Q: The target is the probable chemoreceptor glutamine deamidase CheD: MNKVVGLGEWKSSNNKIDTIMTFALSTCVAVTAYCPIKRAAGLVHIVLPEPLLSRDEQKRPGHFATTGVPLLIQMMVEKYGCRKADLIIQLFGGAEPKRRDYYRIGSRNLEQIQSMLTRLQVRAVKSEVGGQVSRTLHMSVETGEVTLSTLPLSS

The starting design is an 88-residue minibinder: SQEEKIAQLKRELRELRRRIRRAEAELDDDPEKLENIRRKLENVRRRINALPPSASLEFKLLYYLFYEVNEEFNPYVAFVKWLRRQRQ

Computed backbone of the complex, before any changes:
């Protein structure tokens, strides 16, 4: 089954026939988690580094790095019984346009995600981040393998 | 004023977000409609980049809204292309 993860969404599965997908990441960052022992996979699609309005944390917890990264980890632990030490974490996205804008959201997303991972005492084992590319990814729930397709950003 | 420009750009972005969400709900992949949305997003990007940078909450909210709308549109275009290939 194809499970498509849109902006600020998150999905997980322990069904080996499932694929978790997200399309055309540019400044957004997909954070993936795989637990080989439980054969469980999860993905959150982070859009922005932190909320600017307090109500947004509650309404859109997967949308922000400050809430979406803990959400992913907690989901893997609580829903599937994963231990944090067994999670394989990967990052994809956080591209920068050729001419940067004022806020540099891609870089800020990556910085905030790394900060949250450090606070949660987990590390990303692989990162396919930055640059001037759009990324589409397919994650196998059976193996945790991520197949990545890239296209140049048009800016 | 800059406040008036920010308010206008926010209104335009909210209208574009409504159009994108309507297309998503209907799986509307009309190339002319999608190209019209793309051109308007690029016009908004240029006008935002022409504003003097500001630390104000309203300016930050404008940038957040732009990134949200822009990042919702591009994946939809990629998704409908993927769907077409699955149907063939």

Where do they meet?

A: All structures and outcomes here are a structural model's predictions, plausible but not experimentally verified. The binder lays its third helix across target loops carrying Ser26 to Cys28, Leu48 to Leu53 and Asp101 to Tyr103. The helix's far end rests on a strand surface around target Phe23.

Q: The start is our template, replaced whenever a mutation improves on it. What does Leu61Met do in the first round?

A: Binder Leu61, in helix 3, sits against target Leu52 and Leu53. The mutation scores below the template. Methionine keeps only Leu52, suggesting that branched leucine fits this hydrophobic patch better.

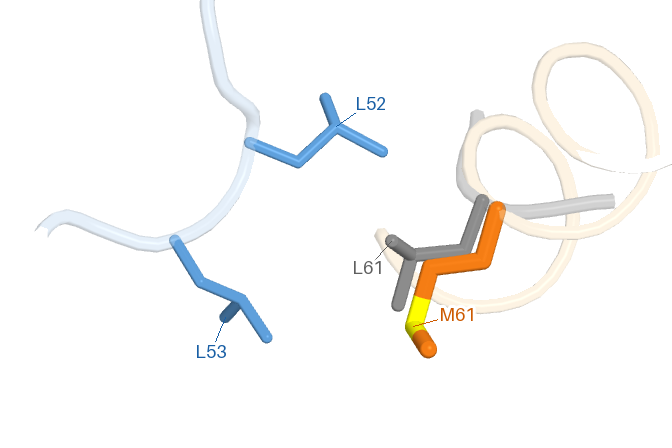
Leu61Met, with the old side chain gray, the new one orange, and target Leu52 and Leu53 blue. The close-ups each come from a single predicted structure, whose polar contacts are dashed; the text follows the consensus of the predictions, so the two can differ.

Q: What about Pro75Ala?

A: Binder Pro75, in helix 3, rests on target Phe23 and Ala24. Alanine brings a large predicted gain and enters the template. It only grazes those residues and target Leu7, so the benefit probably lies in the backbone: alanine can supply the helical hydrogen bond that proline cannot.

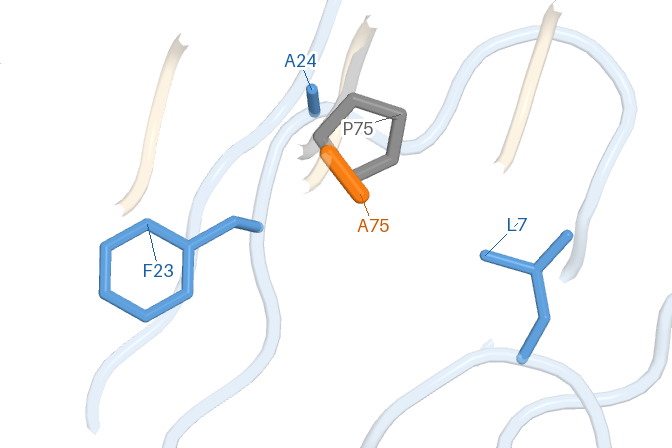
Pro75Ala beside target Leu7, Phe23 and Ala24.

Q: How does Glu71Lys fare?

A: Binder Glu71, also in helix 3, hydrogen-bonds to the backbone and side chain of target Ser26 and touches Cys28. Lysine is predicted to be severely damaging. The variant cannot be placed reliably, perhaps because an amine cannot accept the hydrogen bonds this loop offers a carboxylate.

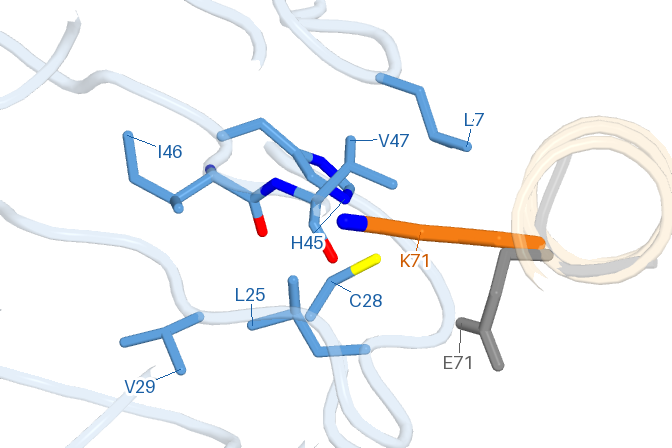
Glu71Lys laid onto the template's pose, among target residues including Leu25, Cys28 and His45.

Q: And Tyr64Glu?

A: From the same helix, binder Tyr64 contacts target Leu48, Leu52, Tyr103 and Ile105 and hydrogen-bonds to Arg108. The variant scores far below the template. No dependable binding arrangement emerges; a charged group is probably a poor substitute for a ring in such hydrophobic surroundings.

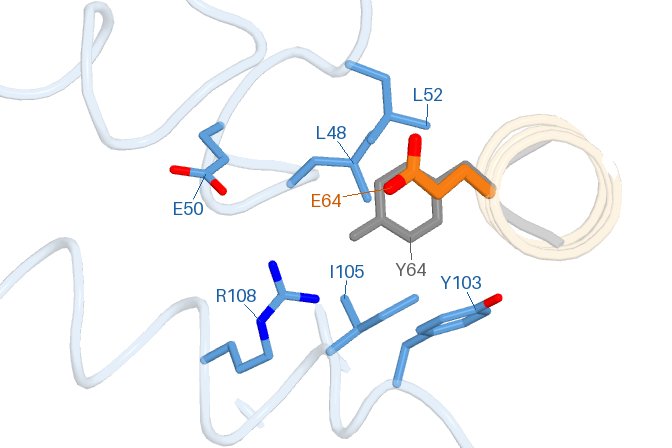
Tyr64Glu laid onto the template's pose, near target Leu48, Leu52, Tyr103, Ile105 and Arg108.

Q: What happens with Ser54Trp?

A: Ser54, in a binder loop, hydrogen-bonds through its backbone to target Tyr103. Tryptophan is predicted to be tolerated, without benefit, so serine stays. The new residue merely brushes Tyr103. Elsewhere, binder Tyr67 gains contacts while Glu71 and Glu72 lose some, changes that may cancel out.

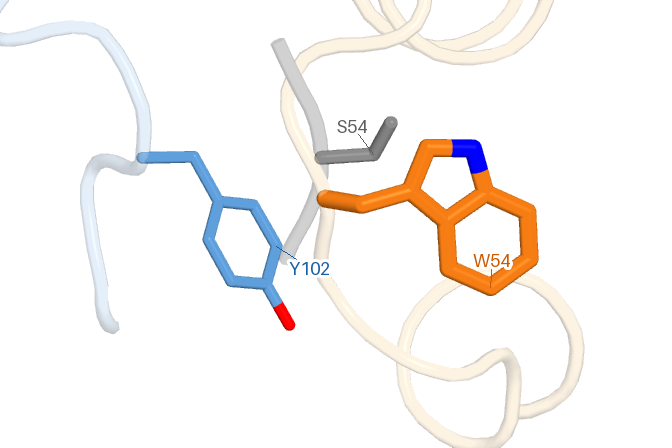
Ser54Trp with target Tyr102.

Q: What does Glu68Asn do?

A: Binder Glu68, in helix 3, touches target Leu48, forms a salt bridge with target Arg60 and hydrogen-bonds to target His63. The variant scores level with the template and is not kept. Asparagine retains only the His63 bond, so the salt bridge seems dispensable, though new contacts elsewhere may compensate.

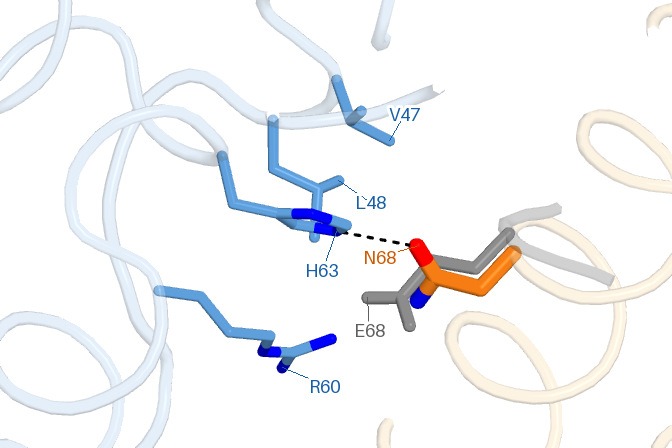
Glu68Asn amid target Val47, Leu48, Arg60 and His63.

Q: And Ala55Asn?

A: Ala55, in a binder loop, has no lasting contact with the target. Predicted binding is essentially unchanged, and alanine stays. Asparagine finds no steady partner either, which probably explains the indifference.

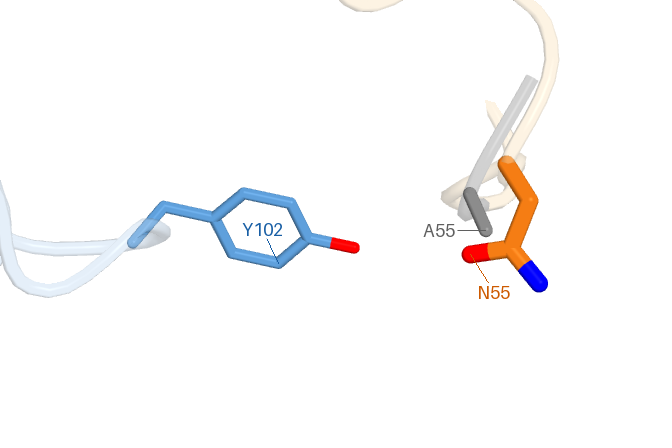
Ala55Asn with target Tyr102.

Q: How does Lys60Trp compare?

A: Binder Lys60, in helix 3, lies against target Leu52 and Tyr103. Tryptophan underperforms in silico. It keeps Tyr103 but loses Leu52, and may be too bulky or hydrophobic for this position.

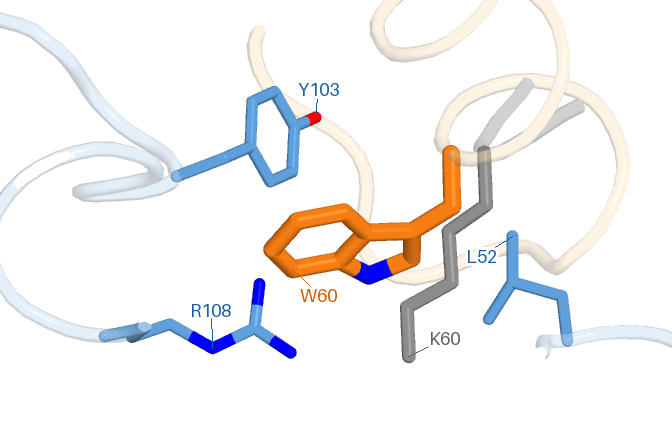
Lys60Trp near target Leu52, Tyr103 and Arg108.

Q: What about Lys60Arg instead?

A: Replacing that lysine, with the same partners, is predicted to be neutral, so the template stands. Arginine reaches both target Leu52 and Tyr103, as might be expected of another long, flexible, positive side chain.

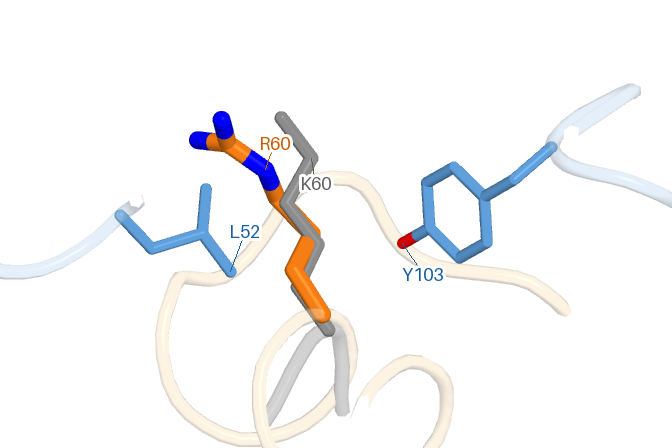
Lys60Arg beside target Leu52 and Tyr103.

Q: What comes of Tyr63Ile?

A: Binder Tyr63, in helix 3, hydrogen-bonds to target Asp101 and leans on Tyr103. Isoleucine is predicted to boost binding and joins the template. It keeps the Tyr103 contact without the hydrogen bond, while binder Tyr64 and Phe79 lose touch with target Ile105 and Val4, respectively. These contacts do not explain the gain.

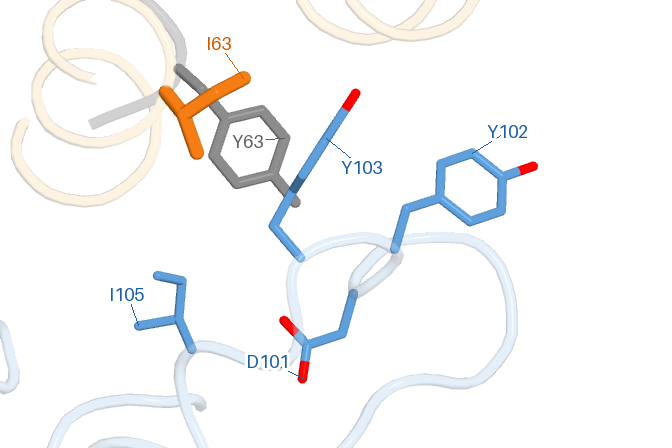
Tyr63Ile among target Asp101, Tyr102, Tyr103 and Ile105.

Q: On that template, what does Arg45Glu do?

A: Binder Arg45, in helix 2, touches target Arg100, bringing like charges close. Reversing the charge scores about the same and is not carried forward. Glutamate does form a salt bridge with Arg100, but competition from water may leave that pairing worth little.

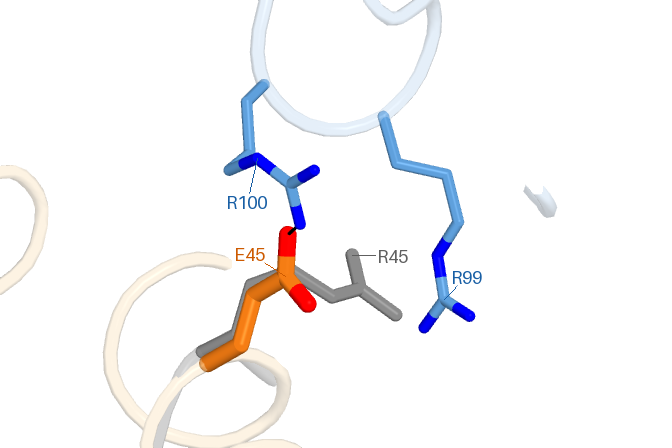
Arg45Glu with target Arg99 and Arg100.

Q: And Lys60Arg, now alongside binder Ile63?

A: In this template, binder Lys60 contacts only target Leu52. Arginine is again predicted to be tolerated, with no advantage, and lysine remains. The Leu52 contact survives, so the two side chains look interchangeable.

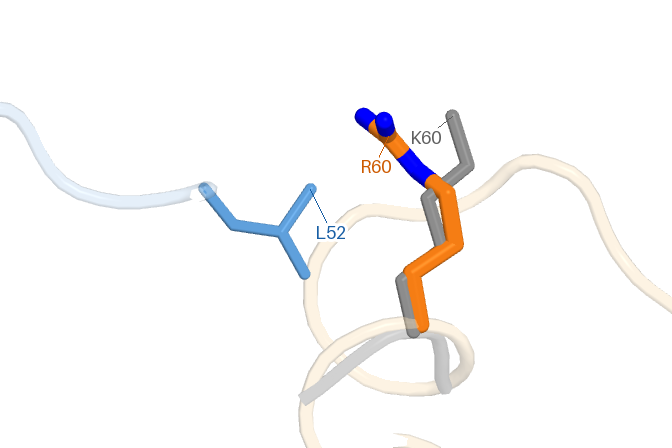
Lys60Arg beside target Leu52.

Q: How does the round with Arg45Gln go?

A: It removes the binder's positive charge next to target Arg100. There is no predicted gain or loss, so arginine stays. Glutamine only skims Arg100. With positive, negative and neutral residues faring alike, charge here appears unimportant.

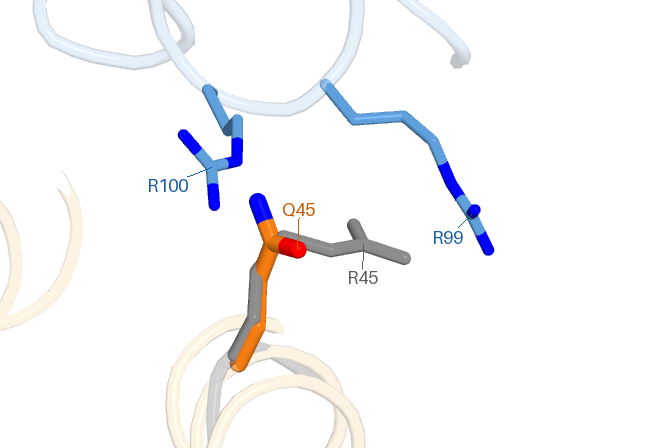
Arg45Gln with target Arg99 and Arg100.

Q: What about Asn49Gly?

A: Binder Asn49, in helix 2, rests against target Tyr102. Glycine scores on a par with the template and is not adopted. It makes no persistent target contact, suggesting that the original one contributes little.

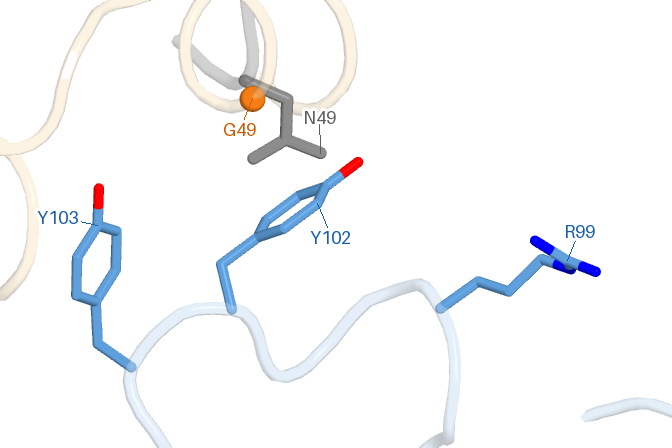
Asn49Gly near target Arg99, Tyr102 and Tyr103.

Q: What does Ala75Pro do?

A: Binder Ala75 lightly touches target Leu7, Phe23 and Ala24. Restoring proline is predicted to diminish binding. It sits more closely against Phe23 and Ala24, but binder Trp82 loses target His138, consistent with proline disturbing the helix.

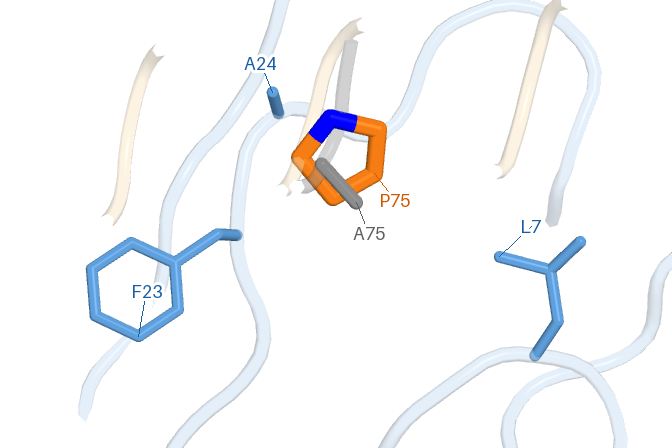
Ala75Pro beside target Leu7, Phe23 and Ala24.

Q: And Lys60Leu?

A: Binder Lys60 still lies against target Leu52. The mutation brings a predicted loss. Leucine keeps that contact, but binder Leu61 loses target Leu53, and binder Tyr64 trades its bond to the backbone of target Glu50 for contacts with Ile105 and Arg108. Touching Leu52 is apparently not enough; a flexible, positive side chain may matter too.

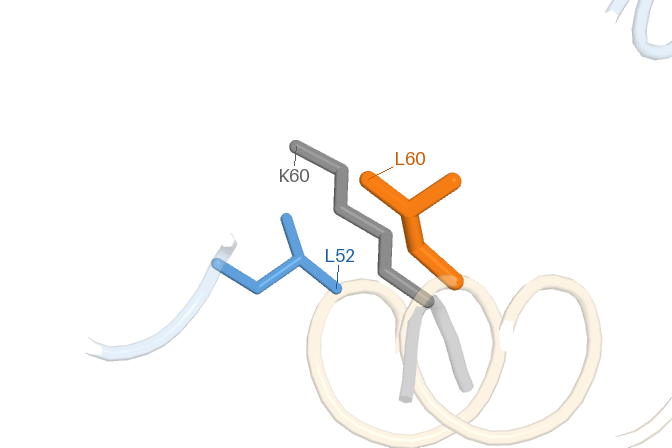
Lys60Leu beside target Leu52.

Q: Which design comes out best overall?

A: The one carrying Tyr63Ile + Pro75Ala, which scores far above the start and has a confidently predicted interface: SQEEKIAQLKRELRELRRRIRRAEAELDDDPEKLENIRRKLENVRRRINALPPSASLEFKLLIYLFYEVNEEFNAYVAFVKWLRRQRQ

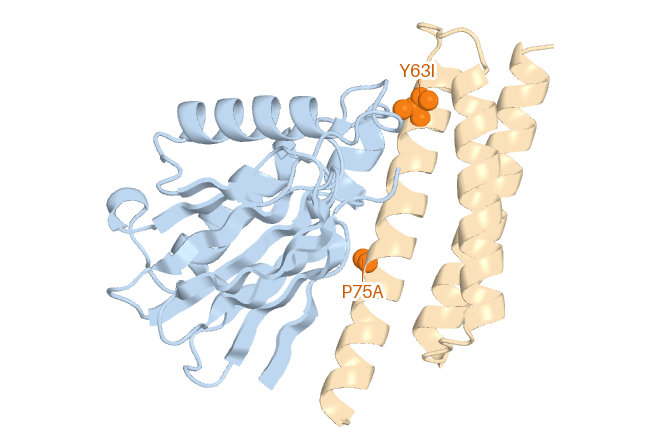
The whole final complex, with the target pale blue, the binder pale orange, and the Tyr63Ile + Pro75Ala side chains as orange spheres.

Q: What does this target want from a binder?

A: The predictions favor an interface carried by helix 3, with two main anchors. Binder Glu71 offers a carboxylate to target Ser26 and Thr27, and binder Tyr64 sets an aromatic ring against target Leu48, Pro49 and Leu52. Along that helix, they prefer alanine to proline at 75, isoleucine to tyrosine at 63, leucine to methionine at 61, and lysine or arginine at 60.

Binder Tyr67 also meets target Asp101 and Tyr103, while binder Ala78, Phe79 and Trp82 cover target Phe23, though no round tests these positions. Binder positions 45, 49, 54, 55 and 68 accept the substitutions tried without improving.

The predictions argue most strongly against lysine at 71 and glutamate at 64, and also against proline at 75 and tryptophan or leucine at 60. They favor preserving the anchors and a regular helix over simply adding contacts.